Shaping an antibody Fv against human ribosomal protein uS9

An exposed leucine on a helix, with a tyrosine to one side and a lysine to the other, marks this site on human small ribosomal subunit protein uS9. All structures and binding outcomes here are predictions, with no affinity measurements behind them.

Target: PSKGPLQSVQVFGRKKTATAVAHCKRGNGLIKVNGRPLEMIEPRTLQYKLLEPVLLLGKERFAGVDIRVRVKGGGHVAQIYAIRQSISKALVAYYQKYVDEASKKEIKDILIQYDRTLLVADPRRCESKKFGGPGARARYQKSYR

Starting Fv: VH: QVQLQESGPGLVKPSETLSLTCTVSGFSVSDSFVHWVRQAPGKGLEWLGVIYSGGVTRYNTPFTSRLTISVDTSKNQFSLKLSSVTAADTAVYYCARQELLYLDHWGQGTLVTVSS VL: EIVLTQSPDFQSVTPKEKVTITCRASQSVSSYLHWYQQKPDQSPKLLIKHASELLSGIPSRFSGSGSGTDFTLTINSLEAEDAATYYCQQTFSYPWTFGQGTKLEIK

Numbering runs sequentially along each chain, not by an antibody scheme. Binder residues carry VH or VL, and all others belong to the target. The leucine is L55, and its neighbours are Y48 and K59. Each step makes replacements in the template, the best design so far.

The first step makes L to G at position 100 and L to I at position 103, both in CDR-H3. VH L100 grazes Q47, Y48, L51 and L55, while VH L103 has no lasting contact. Does this improve predicted binding? No, it is probably worse, and the template stays. No reliable pose emerges. Glycine may leave the loop too flexible.

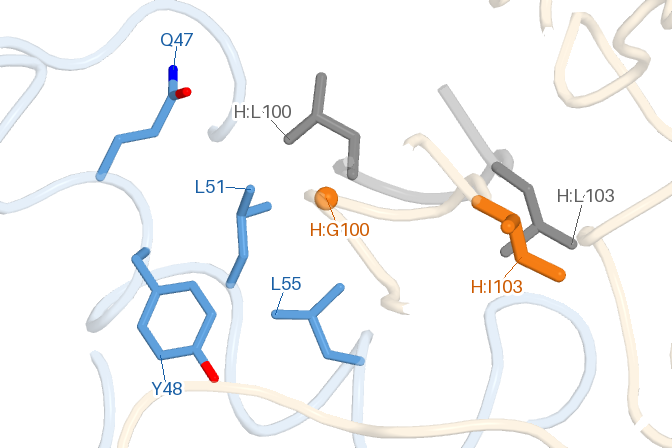
VH L to G at 100 and L to I at 103 near Q47, Y48, L51 and L55, with old side chains gray, new ones orange and target residues blue. Only one of the repeated predictions is pictured each time, with dashes for its possible hydrogen bonds; the text counts only contacts that most of the models share.

VH F33 in CDR-H1 rests on Y48 and L55. VL F92 in CDR-L3 touches K59, E60 and A63, pairing backbones with the first two. Do F to Y at VH position 33 and F to N at VL position 92 weaken binding? Yes, greatly, in the prediction, and both are dropped. The pose is uncertain, but added polarity may suit one or both positions poorly.

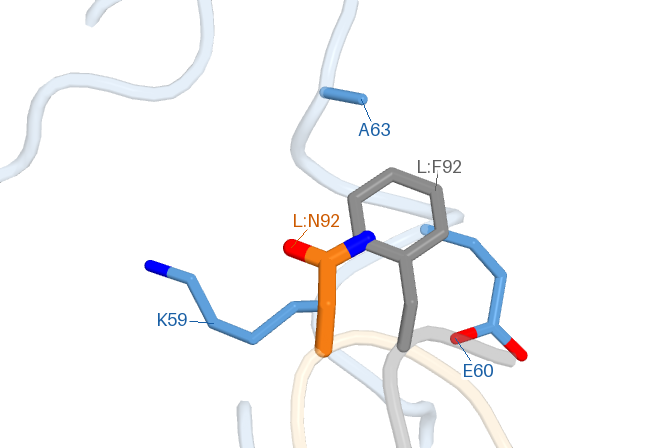
VL F to N at 92, with K59, E60 and A63.

Next come F to W at VH position 33, over Y48 and L55, and Y to W at VH position 52 in CDR-H2. That tyrosine touches L56 and Y114 and hydrogen-bonds to the backbone of L55 and L56. Where does the variant land relative to the template? Far below it in predicted binding, with no dependable pose. Two tryptophans may be more than this surface can accommodate.

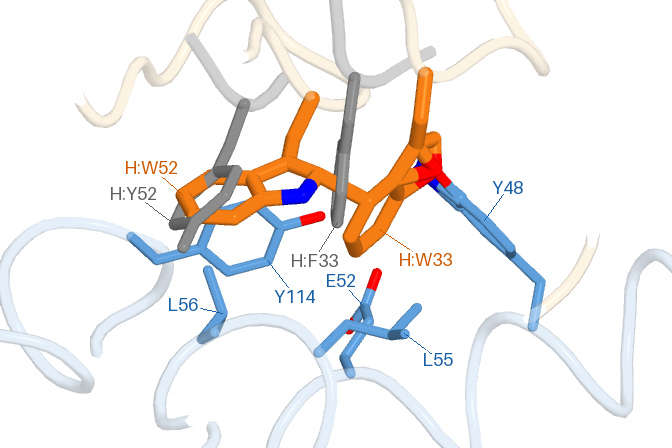
VH F to W at 33 and Y to W at 52, with Y48, E52, L55, L56 and Y114.

Y to F at VH position 52 removes the hydroxyl that reaches the target backbone, and L to P at VH position 100 replaces the loosely touching leucine. What would you expect this to do? It is predicted to strengthen binding, and both replacements enter the template. VH F52 lies against L55, L56 and Y114, and VH P100 meets L51. The leucine patch seems content with a nonpolar ring, and proline may steady the loop.

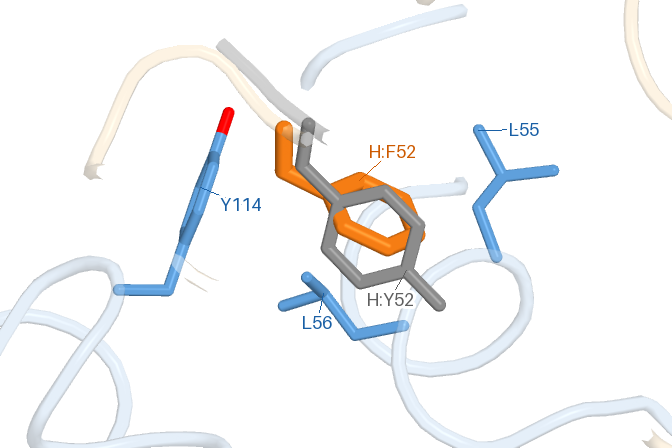
VH Y to F at 52, with L55, L56 and Y114.

VH Q98 in CDR-H3 brushes L55, and VL Y32 in CDR-L1 leans on K59. True or false: Q to Y at VH position 98 with Y to T at VL position 32 outperforms the template? False, the two are predicted to tie, so the template stands. VH Y98 covers L55 and VL T32 still meets K59. However, VH F33 and VH F52 leave L55, and VH E99 loses its salt bridge to R44, perhaps cancelling any gain.

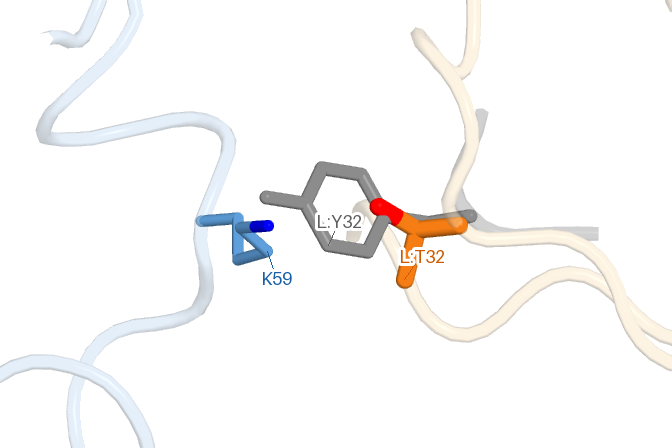
VL Y to T at 32, with K59.

VH P100 touches L51, while VL Y94 in CDR-L3 contacts L57 and G58 and hydrogen-bonds to the L55 backbone. Do P to L at VH position 100 and Y to L at VL position 94 improve binding? No, computed binding stays about the same, and neither is kept. VH L100 meets E39 and VL L94 meets L55. New CDR-H1 contacts with T45, Y48 and E52 may offset the lost hydrogen bonding.

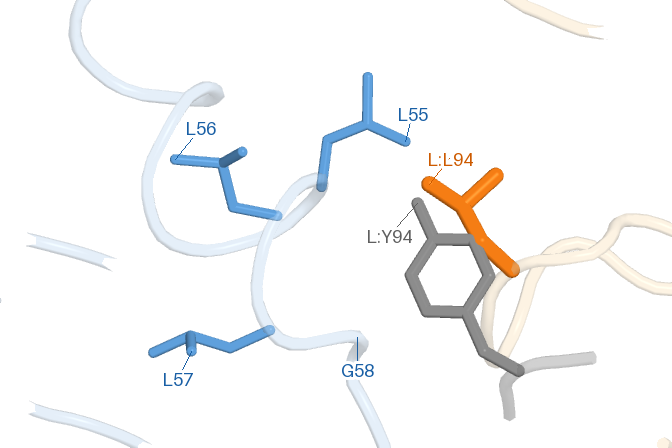
VL Y to L at 94, with L55, L56, L57 and G58.

Now take Y to F at VL position 32, beside K59, and Y to W at VL position 94, which bonds to the L55 backbone. Does this weaken binding? Yes, the prediction says it does. The Fv adopts a different pose, with VL F32 on Y48, L51 and L55, although VL W94 retains the backbone bond. The greasier pair may favor a less suitable orientation.

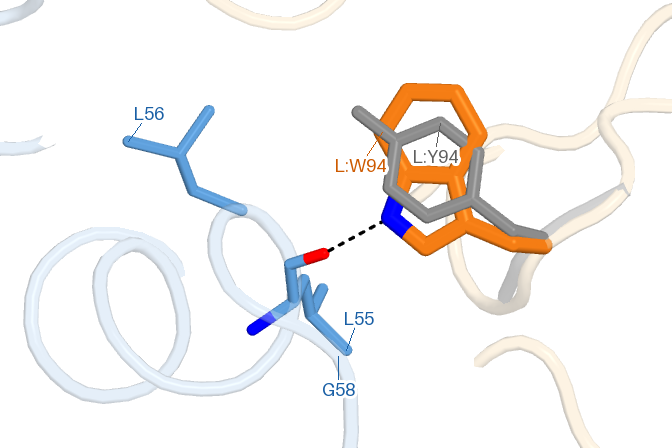
VL Y to W at 94, with L55, L56 and G58 and the template overlaid on the new pose.

VL F92 pairs backbones with K59 and E60, and VL S93 hydrogen-bonds to E60. With F to R at position 92 and S to R at position 93, where does the variant land? Far below the template in modelled binding, and without a trustworthy pose. Although E60 is acidic, adjacent arginines may repel K59 or disturb the backbone pairing.

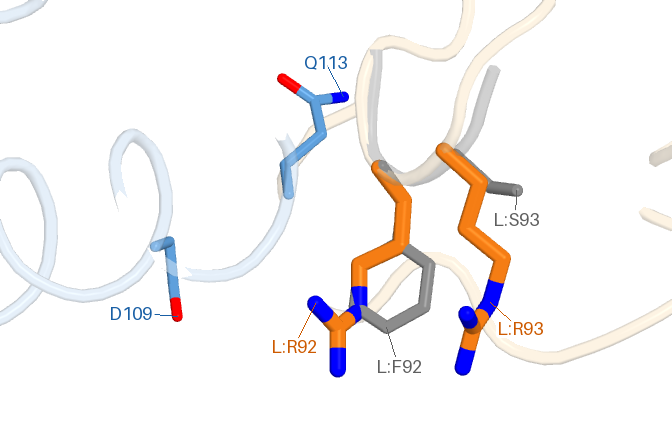
VL F to R at 92 and S to R at 93, with D109 and Q113 and the template overlaid on the new pose.

VH R58 in CDR-H2 hydrogen-bonds to the L56 backbone, and VH Q98 only skims L55. What would you expect from R to F at position 58 and Q to M at position 98? Binding is predicted to strengthen, and both are carried forward. VH F58 settles on L56 and I110, and VH M98 on L55. Covering these hydrophobic side chains plausibly outweighs the losses, which include a hydrogen bond from VH S53 to Y114.

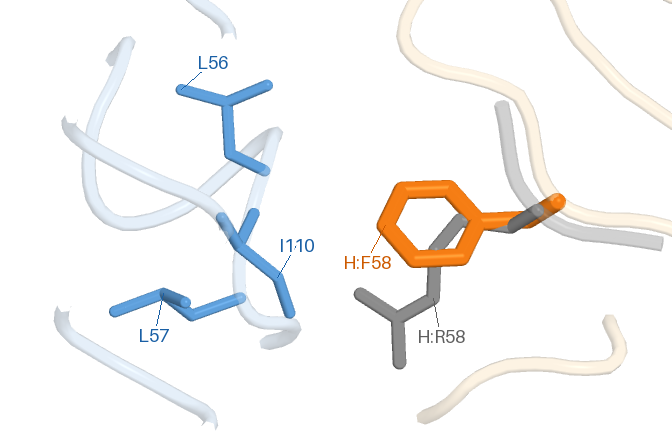
VH R to F at 58, with L56, L57 and I110.

VH V56 in CDR-H2 sits against Q113 and Y114, and VL F92 against K59 and E60. True or false: V to L at VH position 56 with F to D at VL position 92 beats the template? False, it is predicted to fall far short, and its placement is unclear. Aspartate gives up the ring and may repel E60, though the leucine could also contribute.

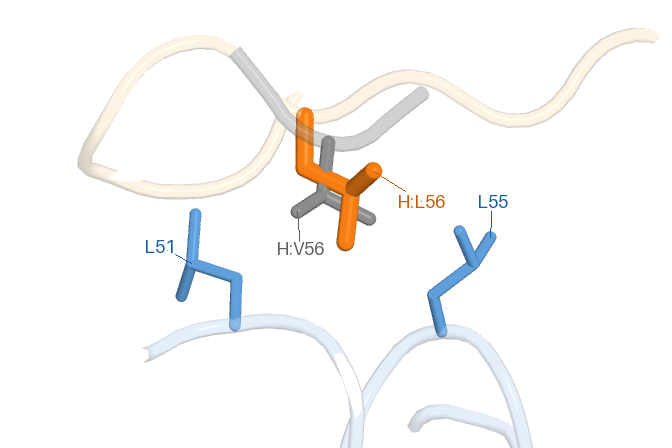
VH V to L at 56, with L51 and L55 and the template overlaid on the new pose.

In the current template, VH E99 in CDR-H3 just brushes Y48, and VL Y94 bonds to the L55 backbone. Do E to S at VH position 99 and Y to L at VL position 94 improve binding? No, predicted binding is far worse, with no convincing pose. The same VL replacement was part of an earlier tie, so the serine or the changed surroundings may matter. The contacts do not settle which.

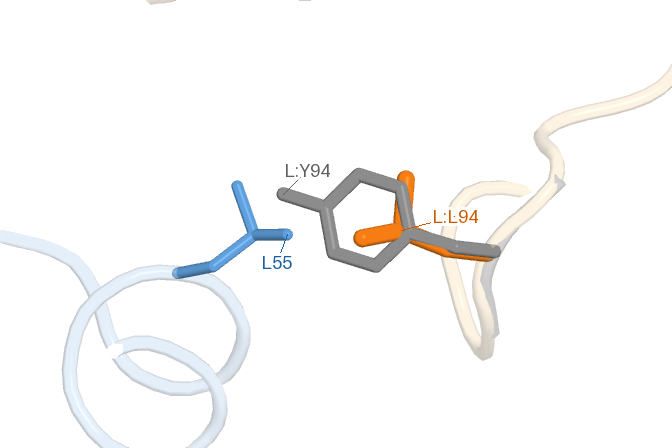
VL Y to L at 94, with L55 and the template overlaid on the new pose.

VH P100 now rests on Y48 and L51, and VL Y32 on K59. Do P to Y at VH position 100 and Y to D at VL position 32 weaken binding? No, they are predicted to strengthen it, and both join the template. VH Y100 spans E39, L51, V54 and L55, while VL D32 forms a salt bridge with K59. Broader packing and charge pairing could each help.

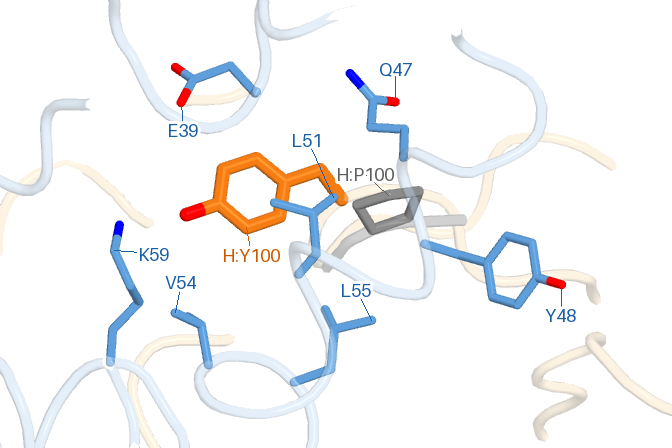
VH P to Y at 100, with E39, Q47, Y48, L51, V54, L55 and K59.

This step makes one replacement, F to M at VH position 52, where the ring touches L55, L56 and Y114. Where does the variant land? Above the template in computed binding, so it takes over. VH M52 keeps those partners and adds E52, while salt bridges appear from VH E99 to R44 and from framework residue VL K49 to E39. A flexible hydrophobic chain may let the whole Fv seat better.

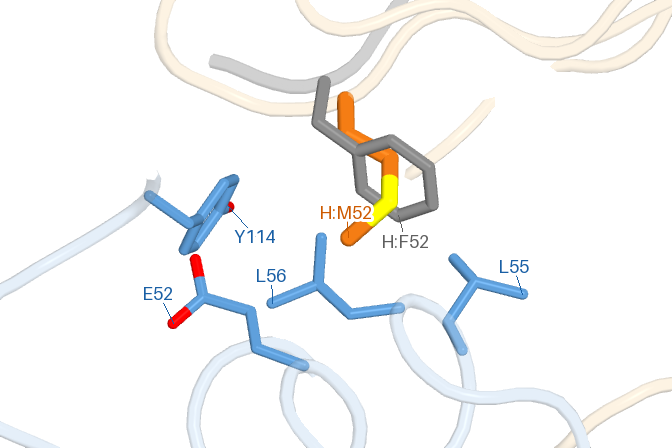
VH F to M at 52, with E52, L55, L56 and Y114.

In CDR-H3, VH E99 pairs with R44, and VH Y102 touches and hydrogen-bonds to E39. What would you expect from E to Q at position 99 and Y to D at position 102? Essentially no change is predicted, and the template stays. VH Q99 bonds to Q47, while VH D102 has no stable partner. The lost polar contacts may be worth little, or the new bond may compensate.

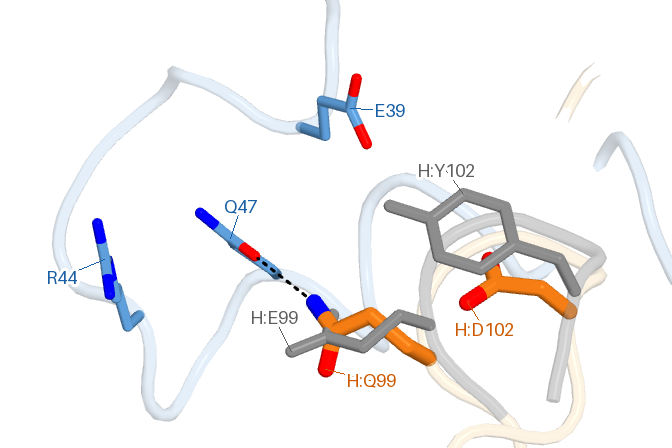
VH E to Q at 99 and Y to D at 102, with E39, R44 and Q47.

VH V56 touches Y114, and VL F92 lies along K59, E60 and A63. True or false: V to L at VH position 56 with F to W at VL position 92 outperforms the template? False, predicted binding is far weaker. Both new residues keep the old contacts, and although VL S93 loses its bond to E60, the contacts do not explain so large a drop.

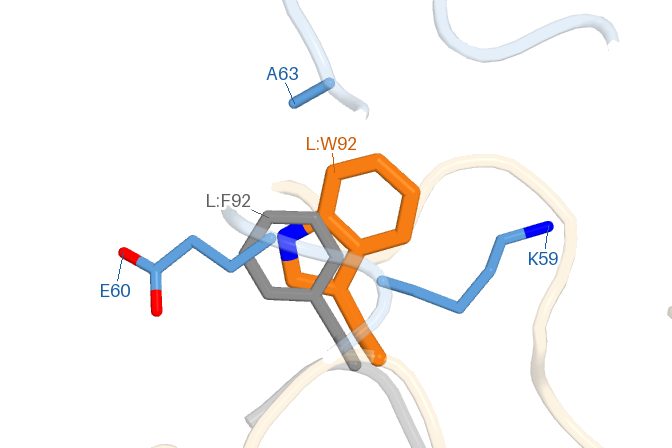
VL F to W at 92, with K59, E60 and A63.

VH Y100 covers L38, E39 and L51, and VL H50 in CDR-L2 hydrogen-bonds to E39. Do Y to R at VH position 100 and H to N at VL position 50 improve binding? No, the variant is modelled to bind worse. VH R100 bonds to Q47 and the E39 backbone but sits near the positive R44, and VL N50 loses touch. The pose shifts, taking VH M52 off E52 and Y114. Repulsion and lost packing are plausible causes.

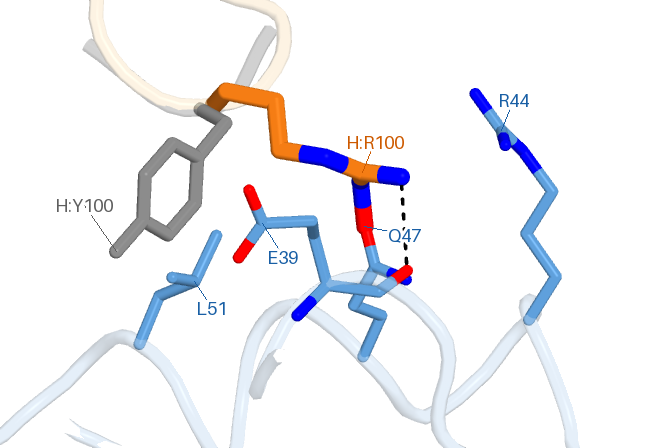
VH Y to R at 100, with E39, R44, Q47 and L51 and the template overlaid on the new pose.

VH F33 lies across Y48, L51 and L55, and VH M98 presses on L55. Do F to V at position 33 and M to K at position 98 weaken binding? Yes, a steep fall is predicted, and no pose is credible. Valine probably cannot span the same surface, and lysine would bring a charge against the leucine.

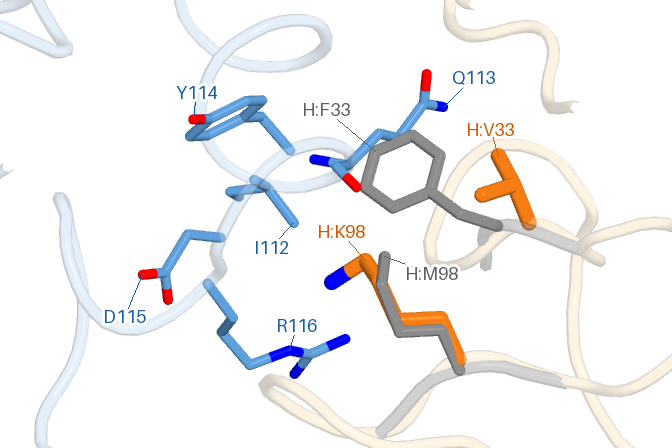
VH F to V at 33 and M to K at 98, with I112 to R116 and the template overlaid on the new pose.

Consider M to Q at VH position 98, on L55, and L to F at VH position 101 in CDR-H3, on L51 and K59. Where does this variant land? Far below the template in predicted binding. VH Q98 hardly reaches L55, VH F101 meets V54, L55 and K59, and the pose shifts, drawing VH D31 and VH F33 off Y48. Thinner cover on L55, a ring that wedges the loop aside, or both may be responsible.

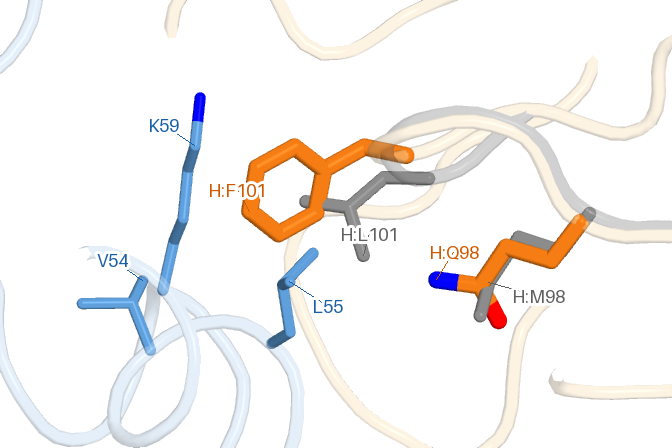
VH M to Q at 98 and L to F at 101, with V54, L55 and K59 and the template overlaid on the new pose.

The best design overall carries VH M52, VH F58, VH M98, VH Y100 and VL D32. It is predicted to bind far better than the starting Fv, with a confidently modelled interface.

Final Fv: VH: QVQLQESGPGLVKPSETLSLTCTVSGFSVSDSFVHWVRQAPGKGLEWLGVIMSGGVTFYNTPFTSRLTISVDTSKNQFSLKLSSVTAADTAVYYCARMEYLYLDHWGQGTLVTVSS VL: EIVLTQSPDFQSVTPKEKVTITCRASQSVSSDLHWYQQKPDQSPKLLIKHASELLSGIPSRFSGSGSGTDFTLTINSLEAEDAATYYCQQTFSYPWTFGQGTKLEIK

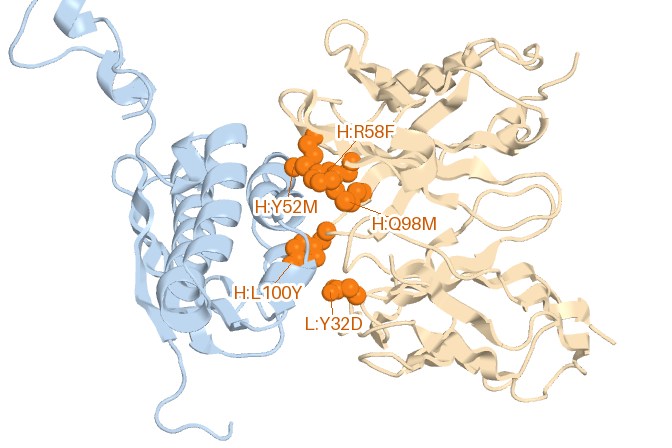
The final complex, with the target pale blue, the binder pale orange and side chains that differ from the start as orange spheres.

The predictions favor hydrophobic cover over L51, L55 and L56 and the flanking Y48 and Y114. That means phenylalanine at VH 33 and VH 58, methionine at VH 52 and VH 98, tyrosine at VH 100 and leucine at VH 101. Only methionine at VH 52 is tested alone, so the other preferences are inferred from pairs.

Around that core, they favor aspartate at VL 32 facing K59, phenylalanine at VL 92 with its backbone paired to K59 and E60, and tyrosine at VL 94 reaching the L55 backbone. The polar contacts of VH 99 and VH 102 look more negotiable, though serine at VH 99 belongs to a much weaker predicted binder.

The predictions argue against paired tryptophans at VH 33 and VH 52, and against positive charge beside L55, R44 or K59. They also favor leaving VH F33, VH V56 and VL F92 in place, since every pair of replacements involving them fares far worse, even when the change looks conservative.